# Tuning a minibinder against a CarD family regulator

The surface covered by this 64-residue minibinder, on a CarD family transcriptional regulator from Lachnospiraceae, was mostly helical. It mixed acidic and hydrophobic side chains and ran from a short loop to the target's C-terminus. All structures and binding outcomes here came from computational prediction, and none was measured experimentally.

Target sequence: MFQKGDYIVYGSSGVCEVEEIGPMDITGITKGKLYYTLSPFYSNGSRIYTPVDNDKIVMRSILSKEEAMELIEQIPEIEPLWVNDEKKREELYQQRIKTCSAVEWVKIIKTLFLRRKSRLDNGKQLASVDERYLKIAEDSLYGELAIVLGMKKEEVEPFIYDHINELALV

Starting binder: SDEELKKEFFKGLEEIYELKKNGKKKEVREALRKLKRKIVNNTEPEEYKIYGRALRKFLEKYFQ

Each variant was made from the best design so far, called the parent, and compared with it. Every residue mentioned with a number up to 64 belongs to the binder, and every higher one to the target.

## Helices 2 and 3 against the target's C-terminus

The first variant was V28Y/R29P/K36L. V28 and R29 had rested on target V170, R29 had hydrogen-bonded to the L167 backbone, and K36 had touched H163 and formed a salt bridge with E166. It underperformed badly in silico, with no reliable binding pose. Proline may have disrupted helix 2, although the three effects could not be separated.

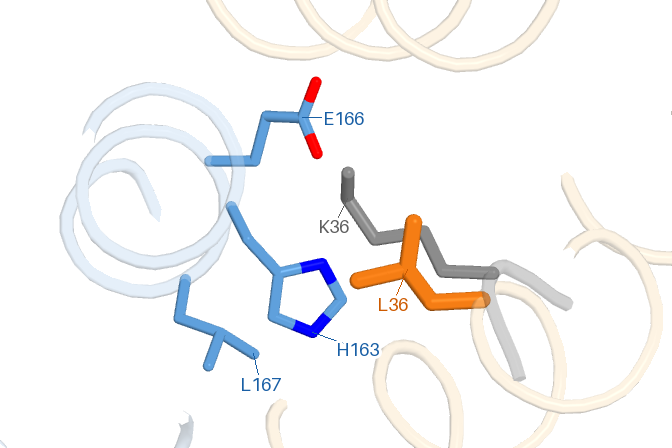
K36L near target H163, E166 and L167, with the old side chain gray, the new one orange and target residues blue. Each close-up shows one of several predicted models, with close polar atoms joined by dashes; a bond that most other predictions lack is treated as absent in the text.

R33H/K49L/F63Y replaced residues that had paired with target E73 (R33) and E155 (K49) or leaned on V170 (F63). This variant underperformed the parent and could not be placed with confidence. Losing positive charge against an acidic surface was a plausible cause.

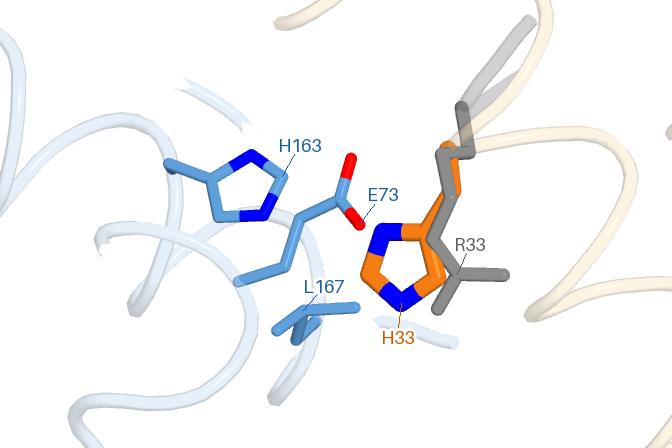
R33H beside target E73, H163 and L167.

R29H/L32D/L59Q changed R29 together with L32, which had lain against target L167 and V170, and L59, which had met E166. In silico it fell far behind, and its pose was uncertain. An aspartate facing hydrophobic side chains was probably costly, since burying a charge strips away its water.

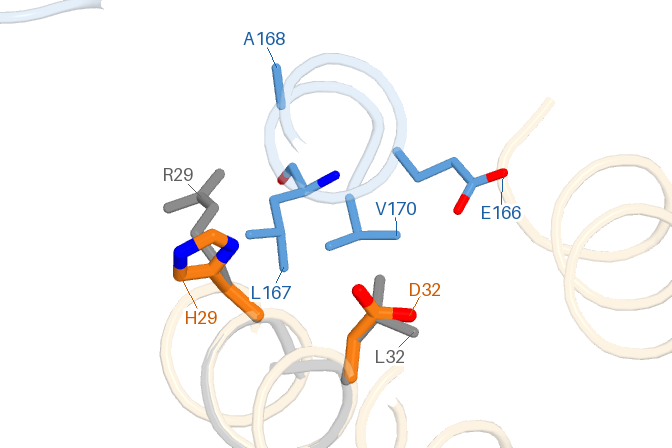
R29H and L32D overlaid on the parent's pose, near target E166, L167 and V170.

On helix 3, L55K/L59E replaced a leucine that had grazed target E166 and another that had packed against it. The pair underperformed by a wide margin, leaving no trustworthy complex. E59 may have been repelled by E166, or the new charges may have disturbed the binder's fold.

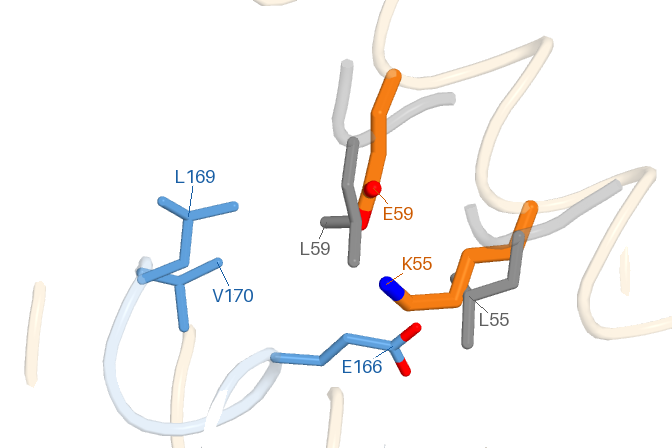
L55K and L59E in the parent's pose, with target E166, L169 and V170.

R29M alone removed the arginine that had reached the target's L167 backbone and V170. It underperformed in silico, and the model settled on no clear pose. Methionine is long but its side chain cannot donate a hydrogen bond, suggesting that arginine's polar tip mattered.

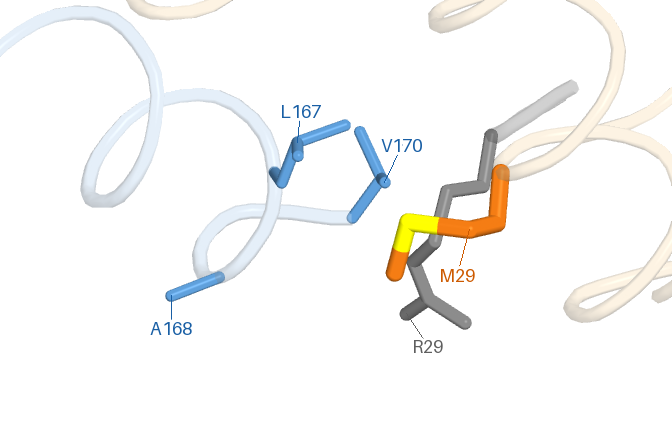
R29M next to target L167, A168 and V170.

## The central patch and its acidic rim

K36H/R37I/Y48R altered K36, the partner of target H163 and E166; R37, which had bridged to E66 and E73 and touched M69; and Y48, which had sat on F159. The combination underperformed the parent. Without a dependable pose, no single replacement could be blamed.

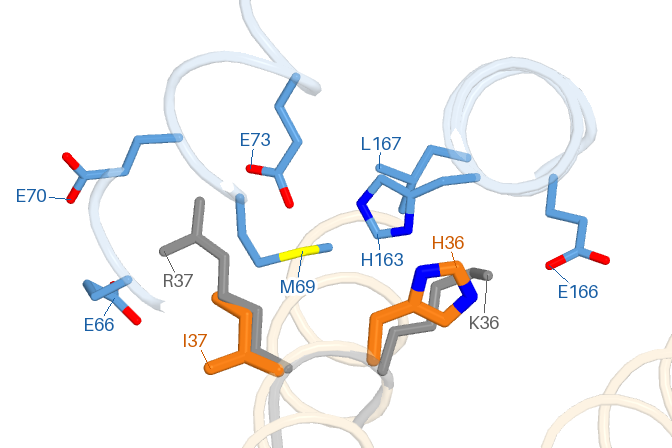
K36H and R37I overlaid on the parent's pose, among target E66, M69, E73, H163 and E166.

V40L lengthened a residue that had touched target M69 and F159 and hydrogen-bonded to K65 through its backbone. It outperformed the starting design in silico and became the parent. L40 packed against K65, M69 and L149, so its extra reach probably filled this largely hydrophobic patch better.

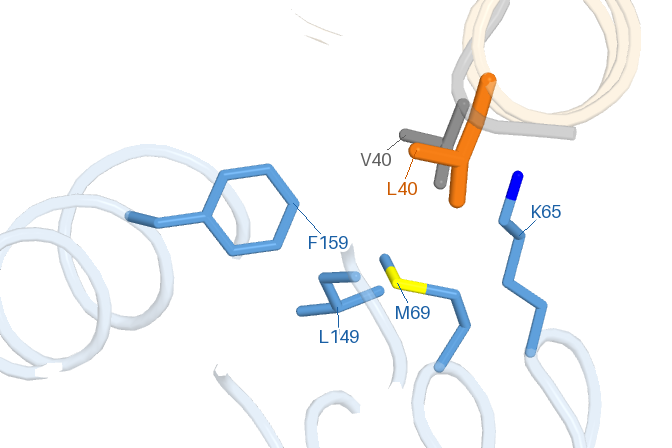
V40L among target K65, M69, L149 and F159.

In E30L/R56K, E30 had made no lasting target contact, while R56 had formed salt bridges with D162 and E166. The variant outperformed its parent, and both replacements were carried forward. L30 stayed off the interface, and K56 lay against D162 and paired with its charge. Either lysine's fit or leucine's preference for helices could have helped.

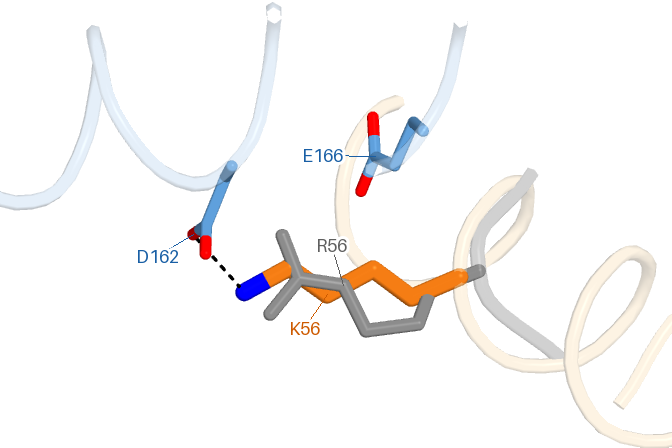
R56K facing target D162 and E166.

L59F put an aromatic ring where leucine had rested on target E166. It strongly underperformed in silico. F59 reached E166, L169 and V170, and binder K36 gained a hydrogen bond to H163, but F63 lost touch with L169. The ring may have crowded its neighbor, though the contacts did not explain so large a drop.

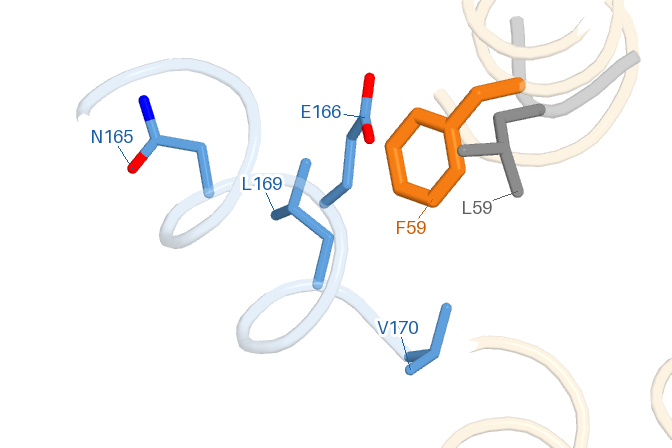
L59F beside target N165, E166, L169 and V170.

R33Y/N41G replaced R33, then paired with target E66 and E73, and N41, which had only brushed K65. The result was a large underperformance with no credible pose. Tyrosine cannot supply those salt bridges and glycine tends to loosen helices, so either might have contributed.

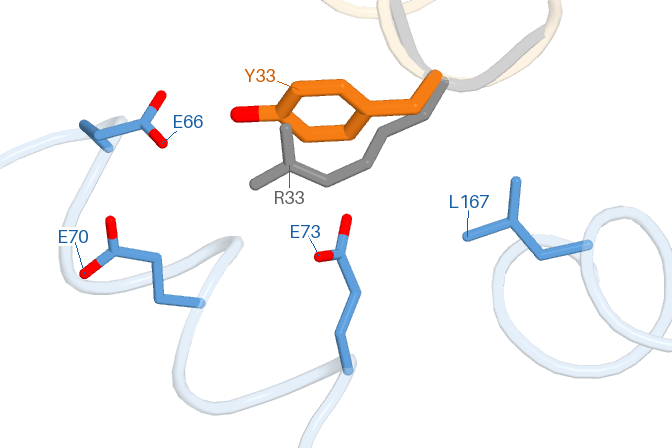
R33Y in the parent's pose, near target E66, E70, E73 and L167.

K36Y/R37D/K56N changed the binder's partners for target E166 (K36), E66 and E73 (R37), and D162 (K56). It did far worse than the parent in silico, and its placement was unresolved. Removing these positive charges while adding an acid likely spoiled the electrostatic match.

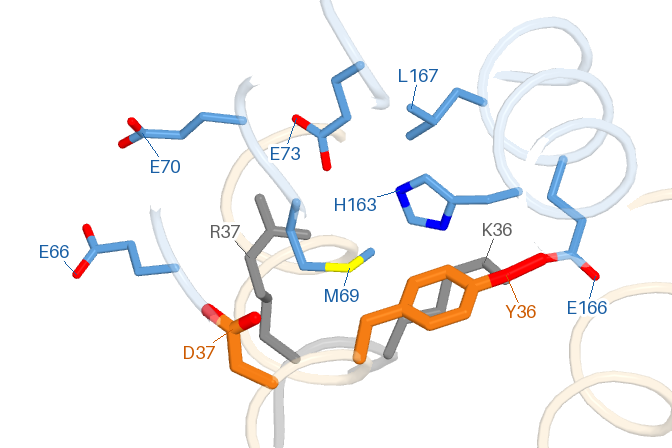
K36Y and R37D with target E66, M69, E73, H163 and E166.

Y48R, this time alone, replaced the ring that had lain on target F159. It underperformed heavily, and no convincing pose emerged. This parent seemed to depend on the tyrosine's packing, or to accommodate arginine poorly there.

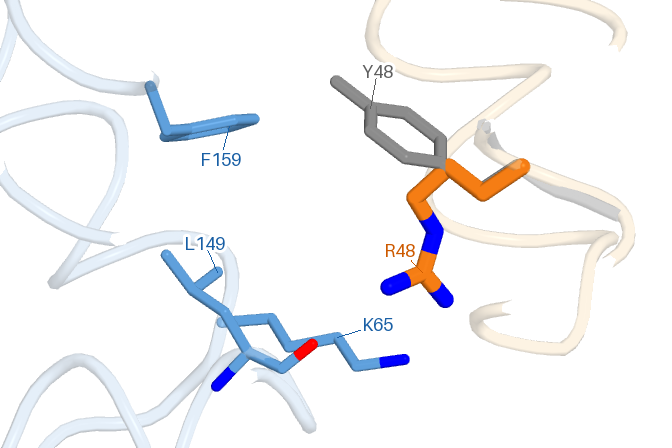
Y48R overlaid on the parent's pose, near target K65, L149 and F159.

## Along helix 2 and toward the target's loop

R29K/R33L/K36E ran along one face of helix 2, where R29 had touched target L167 and V170, R33 had paired with E66 and E73, and K36 with E166. In silico, the variant underperformed severely and lacked a reliable pose. Placing a glutamate opposite E166 was one likely liability.

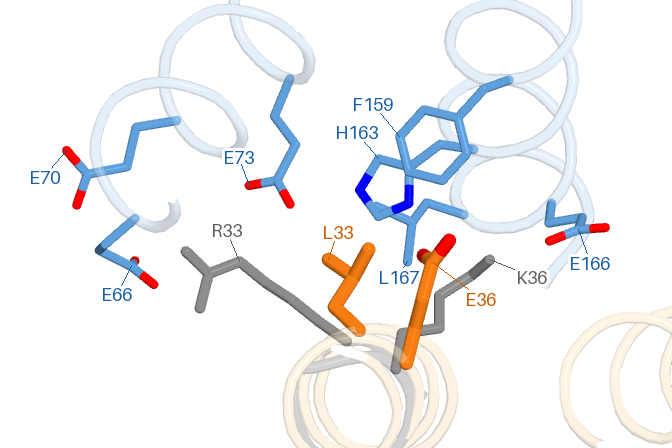
R33L and K36E in the parent's pose, with target E66, E73, H163 and E166.

Next came L32M/P45Q/Q64W. L32 had contacted target L167 and V170, P45 had sat against G150, and Q64 had skimmed L169. The variant greatly underperformed its parent. Its pose was too uncertain to reveal why.

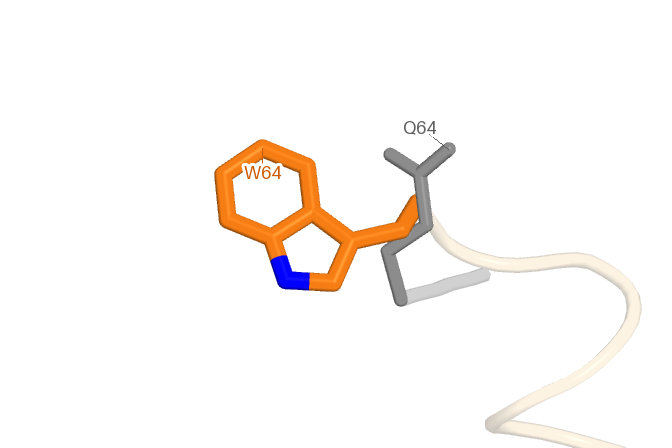
Q64W overlaid on the parent's pose, with no target residue close enough to draw.

R37I by itself exchanged the arginine that had paired with target E66 and E73 and packed against E66 and M69. It outperformed the parent in silico and was kept. I37 nestled against K65, E66 and M69. Binder R33 shifted its packing from E73 to M69 and E70, L32 gained H163, and both R29 and L32 lost V170. Nonpolar packing apparently suited position 37, perhaps because R33 could still serve the nearby acids. The same replacement had been part of K36H/R37I/Y48R, showing how a combination can hide a useful change.

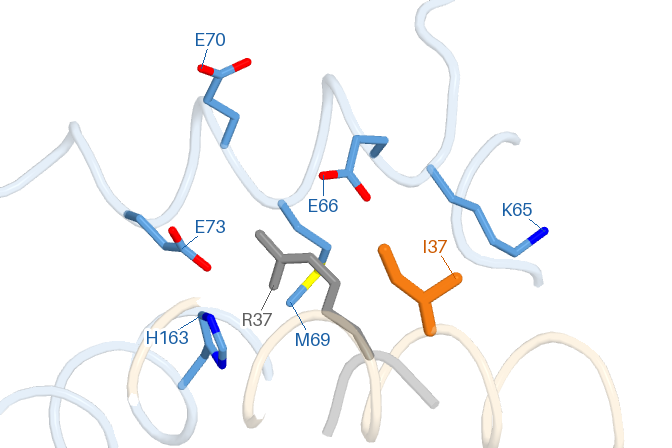
R37I among target K65, E66, M69, E70 and E73.

Y17K/L32I/E60I changed L32, then touching target H163, E166 and L167, plus two residues without persistent target contacts. This variant outperformed in silico, and all three replacements entered the parent. I32 touched only L167, I60 grazed L169, and K17 stayed clear. Binder R29 regained V170 and K56 packed against E166, while K36 lost M69 and L40 lost F159. These mixed shifts offered no clear explanation.

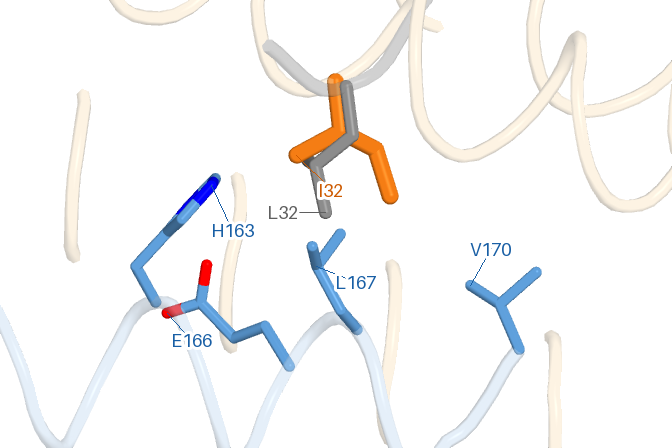
L32I near target H163, E166, L167 and V170.

A31V/Y48R/Y62Q combined the replacement of Y48, still on target F159, with changes at two positions lacking steady target contact. It outperformed the parent in silico and took its place. R48 hydrogen-bonded to the backbone of G150 in the target's loop, while V31 and Q62 remained off the interface. Binder K36 recovered M69, and K49 lost its salt bridge to E155. Since Y48R alone had fared so poorly earlier, its effect probably depended on its companions or on the intervening replacements.

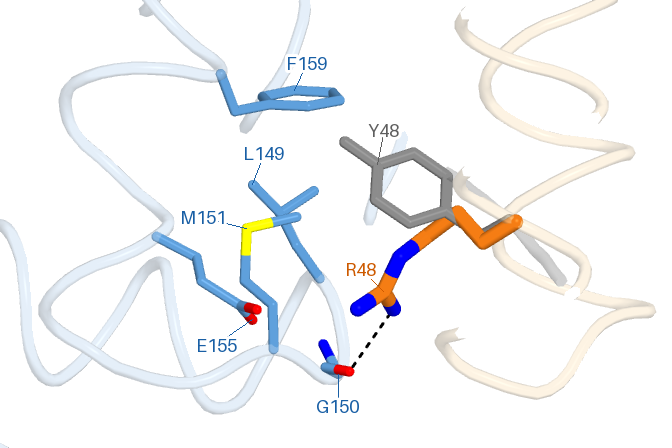
Y48R beside target L149, G150, M151, E155 and F159.

## Side chains facing target E166 and M69

L59N put a small polar residue where leucine had lain against target E166. It underperformed sharply in silico, with no well-defined pose. Taken with the other replacements at 59, this suggested a need for both leucine's hydrophobicity and its shape.

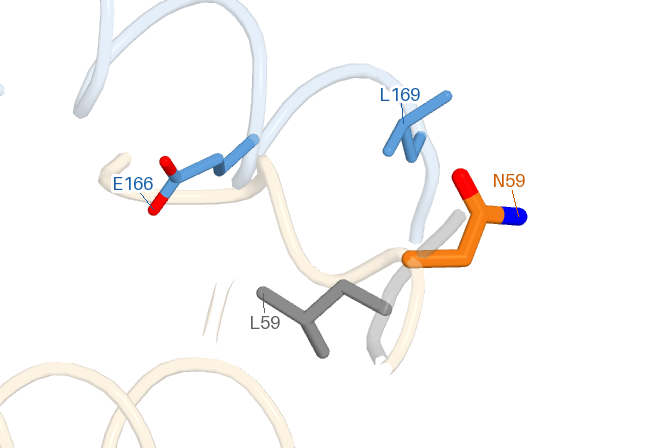
L59N in the parent's pose, near target E166 and L169.

In R29I/R33I/L40M, R29 had hydrogen-bonded to the target's L167 backbone, R33 had paired with E66, E70 and E73, and L40 had touched K65 and L149. The variant underperformed by a large margin. I29 still packed on L167 and V170, I33 met M69 and E73, and M40 kept leucine's partners, while K36 lost M69. The arginines' hydrogen bond and salt bridges were gone, which was the likeliest cause.

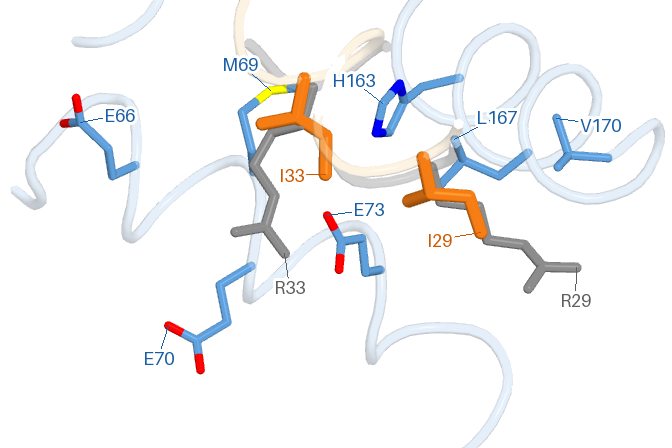
R29I and R33I with target E66, M69, E70, E73, L167 and V170.

## The interface as a whole

The best design came from the A31V/Y48R/Y62Q variant and also carried Y17K/E30L/L32I/R37I/V40L/R56K/E60I. It far outperformed the starting binder in silico, with a confidently predicted interface.

Final binder: SDEELKKEFFKGLEEIKELKKNGKKKEVRLVIRKLKIKILNNTEPEERKIYGRALKKFLIKQFQ

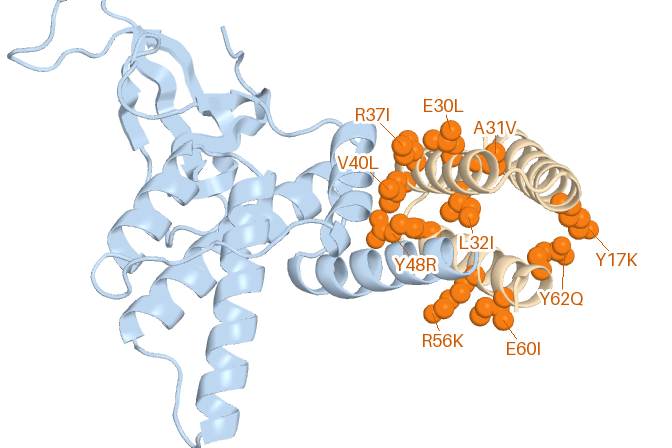
The final complex, with the target pale blue, the binder pale orange and side chains that differ from the start as orange spheres.

The predictions favored positive side chains facing the target's acids: R33 for E66, E70 and E73, K36 for E166, and K56 for D162. They also favored arginine at 29, reaching the L167 backbone. Around these, they preferred aliphatic packing, with I37 against M69, L40 against L149, leucine or isoleucine at 32 against L167, and leucine at 59 against E166, while V28 and F63 covered the target's C-terminus. Position 48 depended on context, using tyrosine on F159 or, in the final background, arginine at G150.

The predictions argued against polar or aromatic residues at 59 and against replacing R29. Less directly, since these changes came only in combinations, they disfavored giving up R33 or K36, adding acids to the binding face, and putting proline or glycine into helix 2.